Client: The target is a HicB family antitoxin from a type II toxin-antitoxin system of Planctomycetota.
Target sequence: MSHYHINIFWSEEDGAFVADAPDLESCSALGSTPEGALRELKRAMRAWMAAAKRAKRPVPPARYRPAIYQAG
Starting binder, a minibinder: SIEEFKKKAREAFKAIKKGDLEKAYELQMSITDVMKGFSKEEKEEALQFVIEQIKENGLASNEAYNLLKAVARVVAQ

Predicted complex (target, then binder):
Amino acid sequence: MSHYHINIFWSEEDGAFVADAPDLESCSALGSTPEGALRELKRAMRAWMAAAKRAKRPVPPARYRPAIYQAG
Amino acid sequence: SIEEFKKKAREAFKAIKKGDLEKAYELQMSITDVMKGFSKEEKEEALQFVIEQIKENGLASNEAYNLLKAVARVVAQ
Repeated sequence: MSHYHINIFWSEEDGAFVADAPDLESCSALGSTPEGALRELKRAMRAWMAAAKRAKRPVPPARYRPAIYQAG
Repeated sequence: SIEEFKKKAREAFKAIKKGDLEKAYELQMSITDVMKGFSKEEKEEALQFVIEQIKENGLASNEAYNLLKAVARVVAQ
């Protein structure tokens, strides 16, 4: 299993916690709690990757690096 | 074409309603492909159409939100 980076944060615009997987285009989830958002994101990630496979698109590698590891 | 986009978008909302998440994401990927080469006006029409579909269907699901975000991202390019 790849080790995808996951962001979890409160979104004022959405009025909810957002869980986001930056390596997977437009794959995010909302929740009333951080834990709920993460749970929904995991479901979304599984379905997203299955859809990419069926569409014969490459599943992106885990490439995202958080700011503490980025040079410049 | 914008007609092809609208057909796929309706199919995507159908899949979302049924809970067919794999189909929903498959259609999302196909939709962003169809939008390649859209004019600015066509991109804006596409975004408006998805917003109206969300209003009509009353959907507050992650997949409806992800579809909206995917279309909005193409519009911003």
Structures and binding effects alike are calculated here; none has been measured. The first variant carries two mutations in the binder, aspartate 33 to asparagine and asparagine 66 to leucine. What do they do?

Consultant: Asp33, on the binder's helix 2, forms a salt bridge with the target's Arg57. Asn66, on helix 4, sits against Ser26, Cys27 and Ser28 of the target, and its side chain hydrogen-bonds to the backbone of Ser28. Predicted binding is far weaker with both changes, so the starting design remains the best design so far. The model finds no trustworthy placement for the variant, which leaves no new contacts to read. A likely reason is lost polarity: asparagine has no charge to offer Arg57, and leucine cannot hydrogen-bond through its side chain. The pair doesn't show which loss matters more.

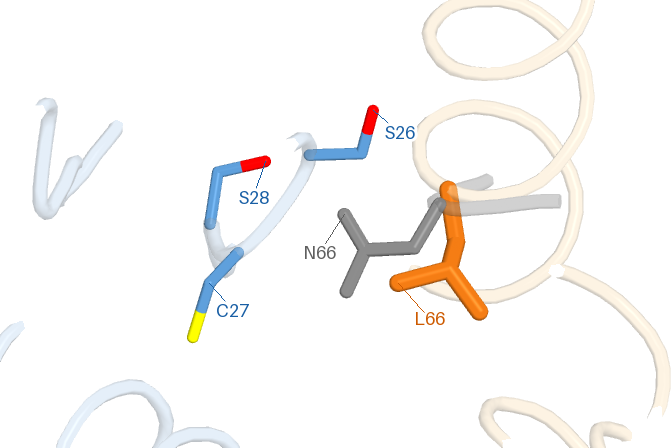
Asparagine 66 to leucine, with the old side chain in gray, the new one in orange and the target's Ser26, Cys27 and Ser28 in blue. Throughout, dashed lines are the polar contacts of just the one model drawn; the text goes by what most predictions agree on, which may be fewer bonds.

Client: Next, glutamate 26 to leucine together with lysine 69 to alanine.

Consultant: Glu26, on helix 2, only grazes the target's Ala51, Arg54 and Ala55. Lys69, on helix 4, hydrogen-bonds to the target's Ser28. This variant is predicted to weaken binding, and it is not carried forward. Leu26 does gain firmer contact with Arg54 and Ala55, but Ala69 is left just brushing Ser26. Elsewhere, the binder's Asn62 loses a hydrogen bond to Glu40, Tyr65 loses its contact with Leu30, and Glu22 trades Ala47 for Ala51. The lost polar contacts may outweigh what leucine gains, though the two mutations can't be judged separately.

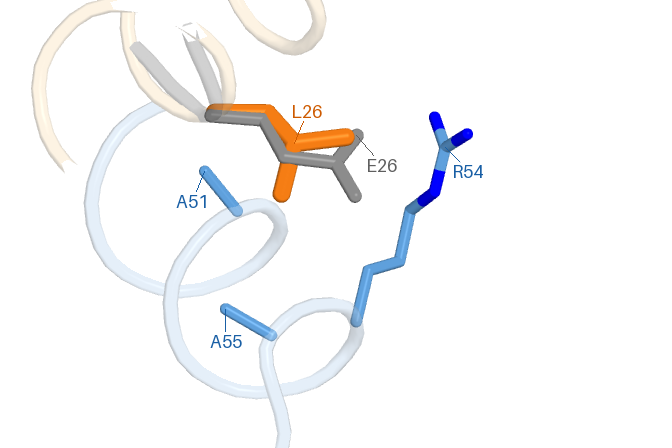
Glutamate 26 to leucine, beside the target's Ala51, Arg54 and Ala55.

Client: What about glutamate 22 to lysine with glutamate 26 to asparagine?

Consultant: These are neighbors on helix 2, one turn apart. Glu22 rests against the target's Ala47 and Ala50, while Glu26 has only the light contacts already described. The double variant is computed to be highly unfavorable, so the starting design still leads. No reliable docked arrangement emerges, and the new side chains have no contacts to report. Charge is the probable issue: the variant removes two negative charges and adds a positive one on a face of the binder close to the target's Arg54.

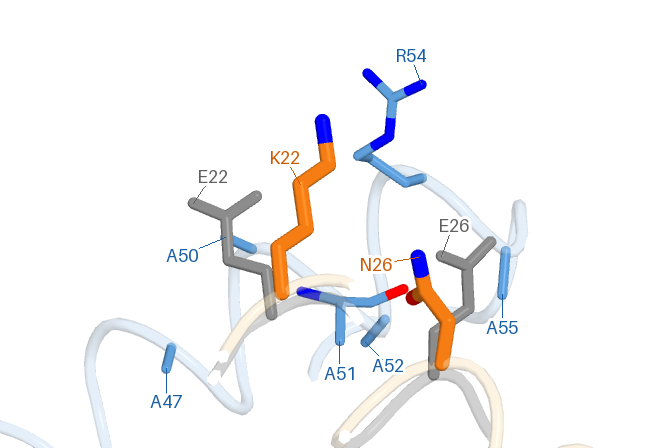
Glutamate 22 to lysine and glutamate 26 to asparagine, laid onto the earlier design's pose, near the target's Ala47, Ala50, Ala51, Ala52, Arg54 and Ala55.

Client: Then a gentler change at that second position: glutamate 26 to aspartate, alone.

Consultant: The charge stays and the side chain gets one carbon shorter. Glu26 still has only its faint touch on Ala51, Arg54 and Ala55 to lose. Even so, the mutation is predicted to destabilize the complex severely, and the starting design stays in place. The predicted pose is too uncertain to yield contacts for Asp26. The contacts don't explain so large a drop from so small a change.

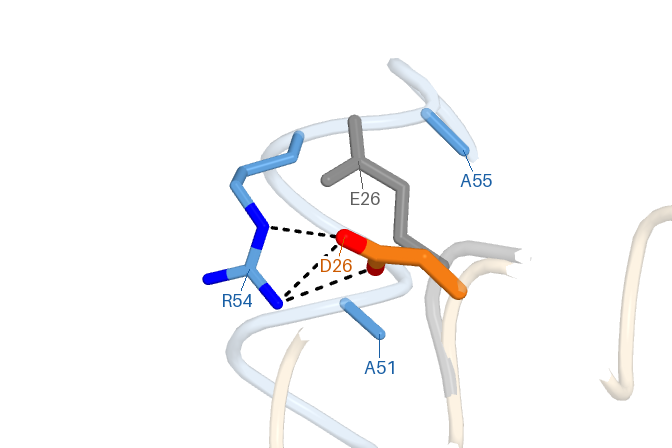
Glutamate 26 to aspartate, beside the target's Ala51, Arg54 and Ala55.

Client: Now tyrosine 25 to phenylalanine, paired with threonine 32 to valine.

Consultant: Tyr25, on helix 2, lies against the target's Ala44, Ala47 and Trp48. Thr32, farther along the same helix, has no steady contact with the target. Together the two mutations strengthen predicted binding, and this variant becomes the best design so far. Phe25 keeps all three of the tyrosine's contacts, and Val32 still touches nothing steadily. The binder's Gln28 gains a side-chain hydrogen bond to the backbone of Ser26, while Asn62 loses its bond to Glu40. Phenylalanine probably suits this largely nonpolar patch because it keeps the aromatic ring and drops the polar hydroxyl, but valine 32 could share the credit.

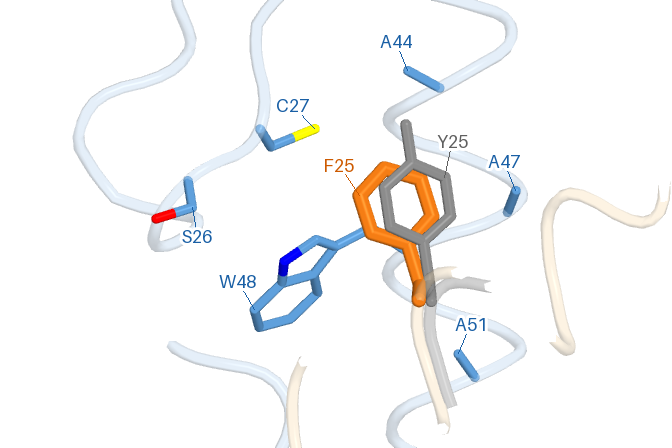
Tyrosine 25 to phenylalanine, near the target's Ser26, Cys27, Ala44, Ala47, Trp48 and Ala51.

Client: Starting from that design, try glutamate 22 to tyrosine and asparagine 62 to glutamine.

Consultant: Glu22 sits against the target's Ala47 and Ala50. Asn62, on helix 4, contacts Ala29 and uses its side chain to hydrogen-bond to the backbone of Leu30. The double variant falls far behind in silico, and the design with Phe25 and Val32 is kept. The model can't settle on how the variant docks, so neither new residue has contacts to compare. Size may be the trouble: tyrosine is much bulkier than glutamate, and glutamine is one carbon longer than asparagine. Which change does more harm remains open.

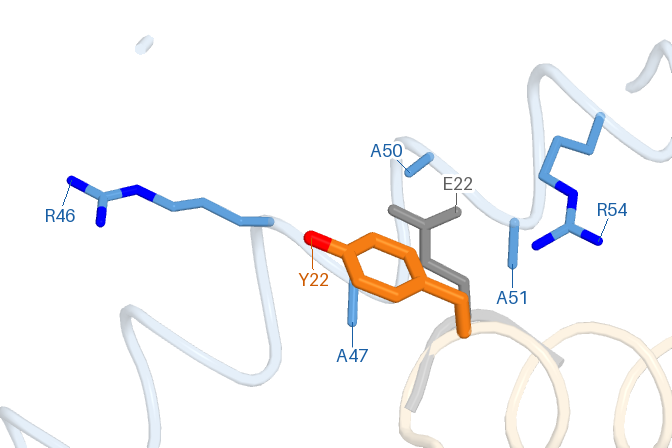
Glutamate 22 to tyrosine, near the target's Arg46, Ala47, Ala50, Ala51 and Arg54.

Client: Position 26 again, this time glutamate to valine, along with isoleucine 2 to phenylalanine.

Consultant: In the best design so far, Glu26 forms a salt bridge with the target's Arg54. Ile2, on helix 1, makes no steady contact with the target. This pair is predicted to stabilize the complex, and it becomes the new best design so far. Val26 gives up the salt bridge and rests against Ala51 and Arg54 instead, while Phe2 stays clear of the target. Glu22 shifts from Ala47 to Ala51, and Asn66 loses its contact with Ser26. A compact nonpolar side chain plausibly suits Ala51, but the role of phenylalanine 2 can't be separated out.

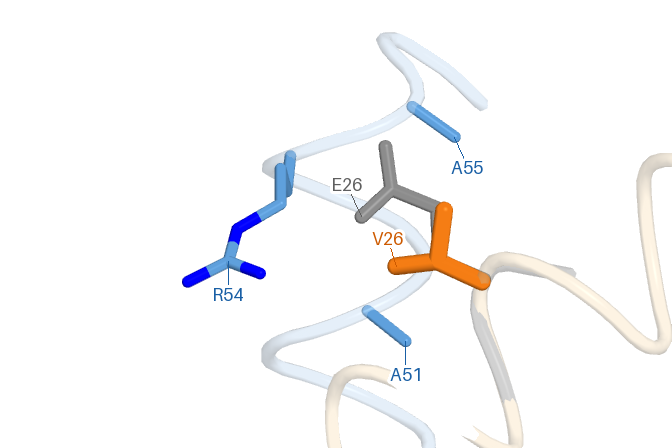
Glutamate 26 to valine, beside the target's Ala51, Arg54 and Ala55.

Client: Next, glutamate 22 to arginine, with phenylalanine 25 returned to tyrosine.

Consultant: Glu22 now touches Ala50 and Ala51 and forms a salt bridge with the target's Arg54. Phe25 contacts Ala44, Ala47 and Trp48. Predicted binding drops sharply, and the best design so far is unchanged. Arg22 still touches both alanines, but it brings a positive charge close to Arg54, which is positive too. Tyr25 keeps Ala47 and Trp48 but loses Ala44. The binder gains a hydrogen bond from the backbone of Met29 to Arg57 and another from Lys69 to Ser28; it loses Leu21's contact with Arg43 and Gln28's bond to the Ser26 backbone. Repulsion between the two arginines is the likeliest reason, though the tyrosine may contribute.

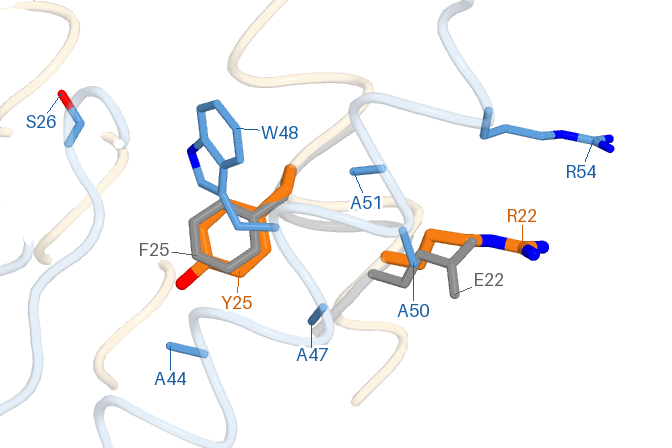
Phenylalanine 25 to tyrosine and glutamate 22 to arginine, near the target's Ser26, Ala44, Ala47, Trp48, Ala50, Ala51 and Arg54.

Client: Consider methionine 29 to lysine with aspartate 33 to tryptophan.

Consultant: Both sit on helix 2, near the target's Arg57. Met29 lies against Trp48, Ala51, Ala52 and Arg57, and Asp33 holds its salt bridge with Arg57. The pair is computed to be strongly unfavorable, so it goes no further. No dependable interface is predicted, hence no new contacts. The charge balance offers a reasonable explanation: the variant removes the acid that pairs with Arg57 and adds a positive charge nearby. The two effects are not separated.

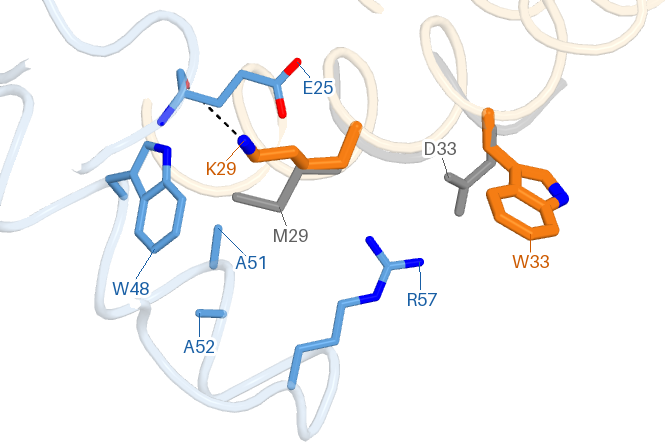
Methionine 29 to lysine and aspartate 33 to tryptophan, near the target's Glu25, Trp48, Ala51, Ala52 and Arg57.

Client: What if phenylalanine 25 becomes tryptophan and arginine 73 becomes asparagine?

Consultant: Phe25 contacts Ala44, Ala47 and Trp48. Arg73, on helix 4, touches the target's Glu25 and forms a salt bridge with it. This variant underperforms badly in silico, and the best design so far stands. Its docking is left unresolved, so the contacts of Trp25 and Asn73 are unknown. Tryptophan may be too large for the space phenylalanine fills, but the lost charge at position 73 could equally be to blame.

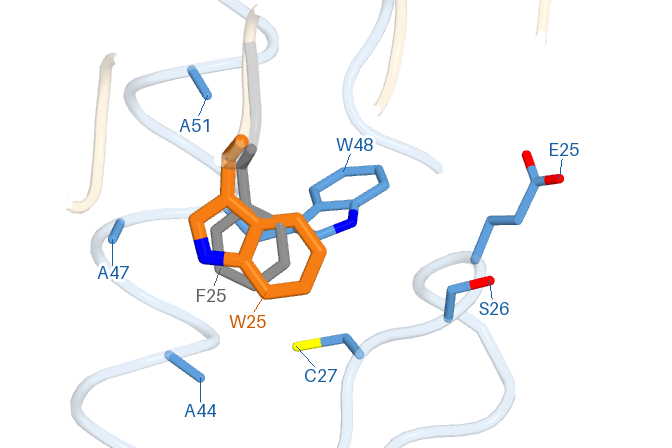
Phenylalanine 25 to tryptophan, near the target's Glu25, Ser26, Cys27, Ala44, Ala47, Trp48 and Ala51.

Client: And phenylalanine 25 to leucine, with alanine 70 to tyrosine?

Consultant: Phe25 has the same three contacts as before. Ala70, on helix 4, just reaches the target's Ser26. The double variant is predicted to weaken binding greatly, and it is set aside. Again the model offers no believable pose, so there are no contacts to weigh. Leucine is nonpolar but not aromatic, which may matter beside Trp48. The much larger side chain at position 70 is another candidate.

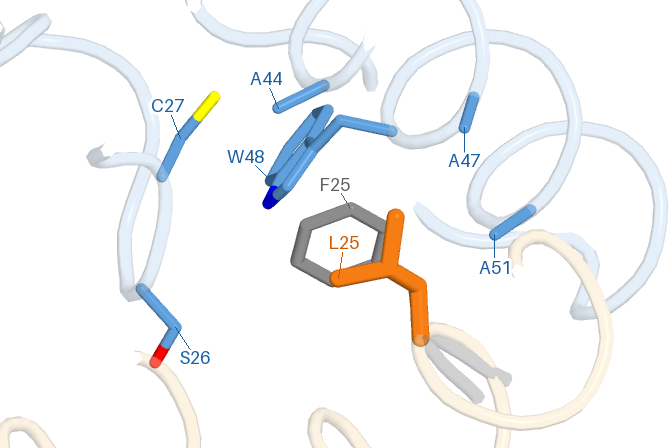
Phenylalanine 25 to leucine, near the target's Ser26, Cys27, Ala44, Ala47, Trp48 and Ala51.

Client: Aspartate 33 to leucine, on its own?

Consultant: Asp33 has one recorded partner, the salt bridge with the target's Arg57. Predicted binding is weaker without it, and aspartate stays. Leu33 still rests against Arg57, so contact survives but charge pairing does not. That loss is the likely reason, and here no second mutation clouds the picture.

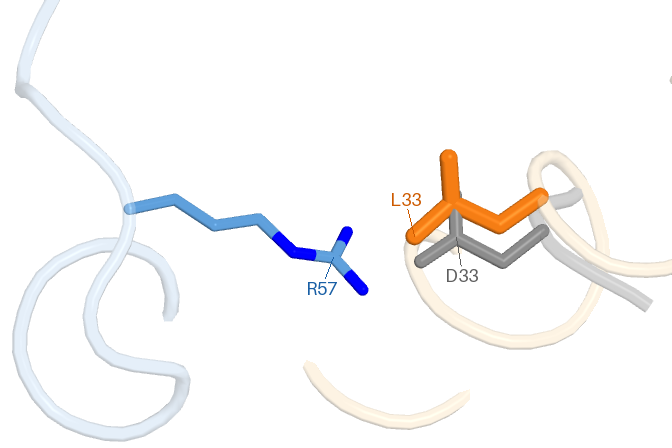
Aspartate 33 to leucine, beside the target's Arg57.

Client: Asparagine 66 to lysine, also alone.

Consultant: Asn66 touches Ser28 and hydrogen-bonds through its side chain to that residue's backbone. The lysine variant is predicted to bind much more weakly, leaving the best design so far as it was. Lys66 has no clear position in the prediction, so its contacts can't be described. Lysine is longer than asparagine and positively charged, and it probably cannot take over the same close polar contact.

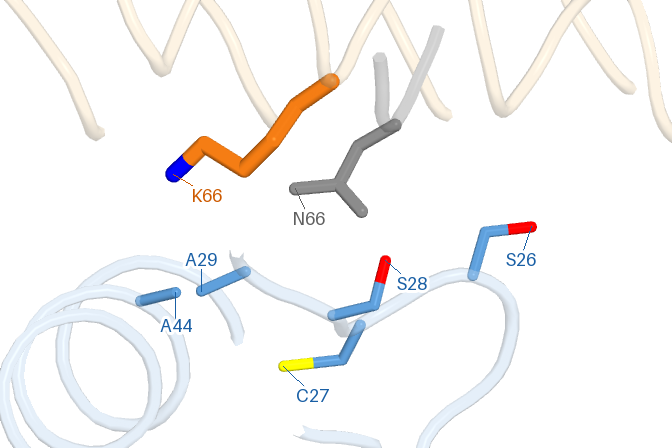
Asparagine 66 to lysine, near the target's Ser26, Cys27, Ser28, Ala29 and Ala44.

Client: Then glutamate 22 to aspartate, with nothing else changed.

Consultant: Glu22 contacts Ala50 and Ala51 and pairs with Arg54. Shortening it is computed to be very unfavorable, so glutamate is retained. Asp22 merely skims Ala47, Ala50, Ala51 and Arg54, and the salt bridge is gone. Asn66 gains a hydrogen bond to Ser28 but loses its other contact with that residue; Leu21 loses Arg43, and Tyr65 loses Ser28. Since the charge is the same, the shorter reach is the likely cause.

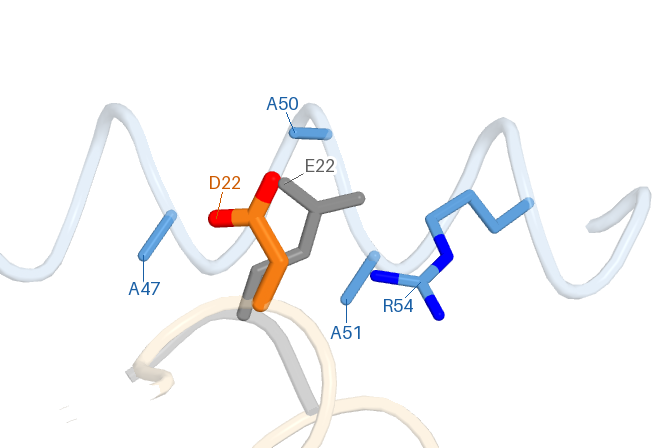
Glutamate 22 to aspartate, near the target's Ala47, Ala50, Ala51 and Arg54.

Client: Asparagine 62 to phenylalanine?

Consultant: Asn62 sits against Ala29, and its side chain hydrogen-bonds to the backbone of Leu30. This single mutation is predicted to destabilize the complex markedly, and it is not adopted. Phe62 keeps Ala29 and adds Ala44, yet it cannot make the hydrogen bond. Losing that bond probably costs more than the extra nonpolar contact returns.

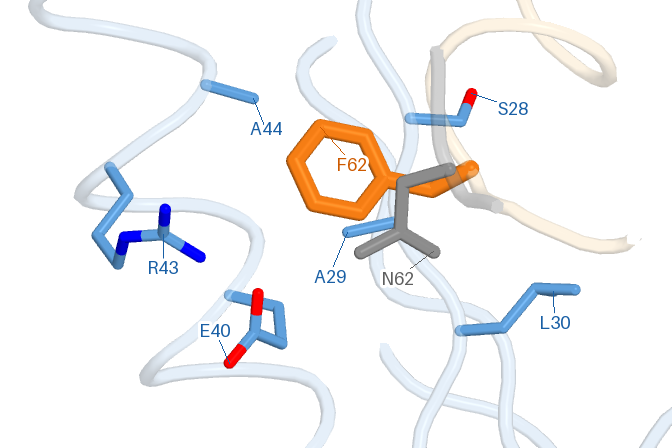
Asparagine 62 to phenylalanine, near the target's Ser28, Ala29, Leu30, Glu40, Arg43 and Ala44.

Client: Glutamate 22 to proline, with aspartate 33 to tyrosine.

Consultant: Each of these acids forms a salt bridge with a target arginine: Glu22 with Arg54, and Asp33 with Arg57. Glu22 also touches Ala50 and Ala51. With both replaced, the variant underperforms in silico and the best design so far holds. Pro22 contacts Ala47 and Ala50, while Tyr33 finds no steady partner. The binder's Asp20 picks up a salt bridge with Arg54, but Asn66 loses its contact with Ser28. Asp20 makes up for only one of the two lost charge pairs, which may be why binding is predicted to suffer.

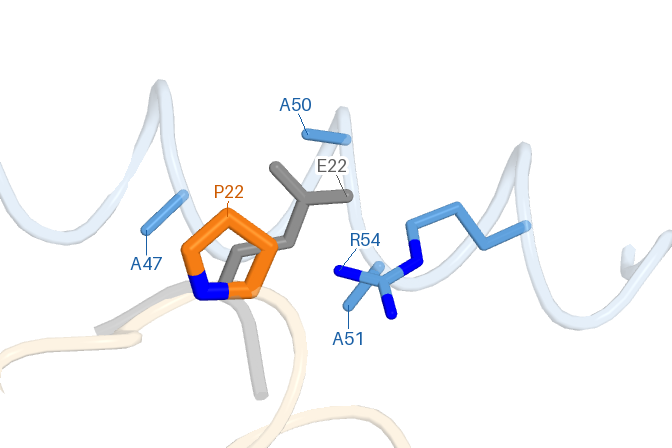
Glutamate 22 to proline, near the target's Ala47, Ala50, Ala51 and Arg54.

Client: Leucine 21 to methionine?

Consultant: Leu21, on helix 2, lies against the target's Arg43 and Ala47. The change is predicted to strengthen binding, and it gives a new best design so far. Met21 keeps both contacts and adds Ala44. Methionine is longer and still nonpolar, which likely accounts for the extra contact. As the only mutation made, it earns the credit for the predicted gain.

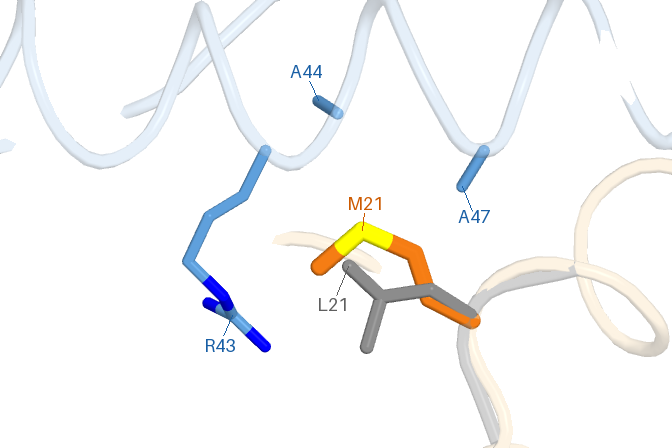
Leucine 21 to methionine, near the target's Arg43, Ala44 and Ala47.

Client: Last, methionine 29 to phenylalanine with tyrosine 65 to phenylalanine.

Consultant: Met29 contacts Trp48, Ala51, Ala52 and Arg57. Tyr65, on helix 4, touches Asp14, Ser28 and Leu30 and hydrogen-bonds to Asp14. Predicted binding is essentially unchanged, so the current design is kept. Phe29 reproduces every methionine contact, and Phe65 loses only the hydrogen bond. Either both swaps are nearly neutral or their effects cancel; the pair can't say which.

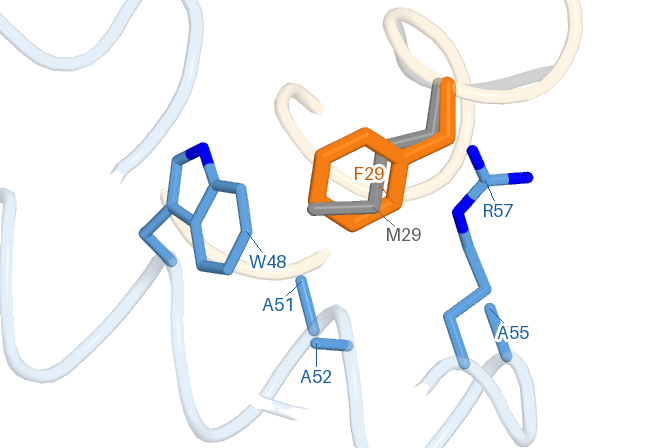
Methionine 29 to phenylalanine, near the target's Trp48, Ala51, Ala52, Ala55 and Arg57.

Client: Which design is best overall, and what does this target want from a binder?

Consultant: The best is the one with methionine 21, and its predicted binding is far stronger than the starting design's. It also carries phenylalanine 2, phenylalanine 25, valine 26 and valine 32.
Final binder: SFEEFKKKAREAFKAIKKGDMEKAFVLQMSIVDVMKGFSKEEKEEALQFVIEQIKENGLASNEAYNLLKAVARVVAQ

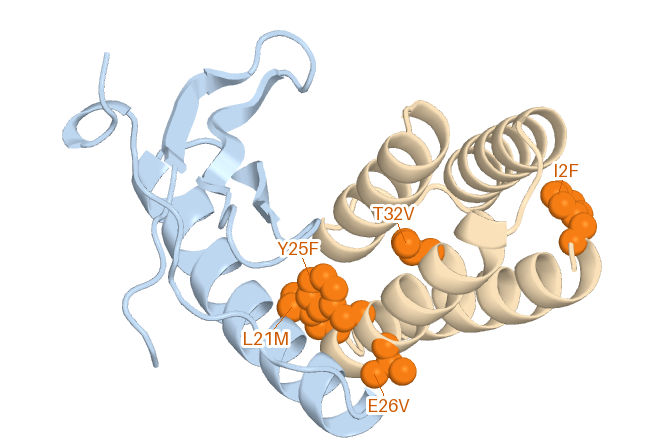
The whole final complex, with the target in pale blue, the binder in pale orange and the side chains that differ from the start as orange spheres.

Consultant: The predictions favor a nonpolar strip on helix 2, flanked by well-placed acids. Position 21 wants a long nonpolar side chain, with methionine ahead of leucine. Position 25 appears to want phenylalanine against Ala44, Ala47 and Trp48; tyrosine, tryptophan and leucine all sit in weaker variants, though always with a second mutation. Valine is the best choice seen at 26, but it arrived with phenylalanine 2, and the poor showing of aspartate there is unexplained. Position 29 seems to accept methionine or phenylalanine, while lysine appears only in a failing pair.

The acids need the right length as well as the right charge. Glutamate 22 reaches Arg54, and shortening it to aspartate is predicted to be costly. Aspartate 33 pairs with Arg57, and leucine is a weaker substitute. Adding positive charge near these arginines looks unwise.

On helix 4, the predictions favor asparagine at 62 and 66, where each side chain hydrogen-bonds to the target's backbone, at Leu30 and Ser28. Phenylalanine at 62 and lysine at 66 each fare much worse alone. Position 65 tolerates an aromatic residue with or without the hydroxyl, as far as one paired variant can show. Arginine 73 lies beside Glu25, so keeping its positive charge is sensible, though it is never tested alone. Above all, more contact is not enough: a nonpolar side chain that touches the target but gives up a key polar partner is predicted to lose.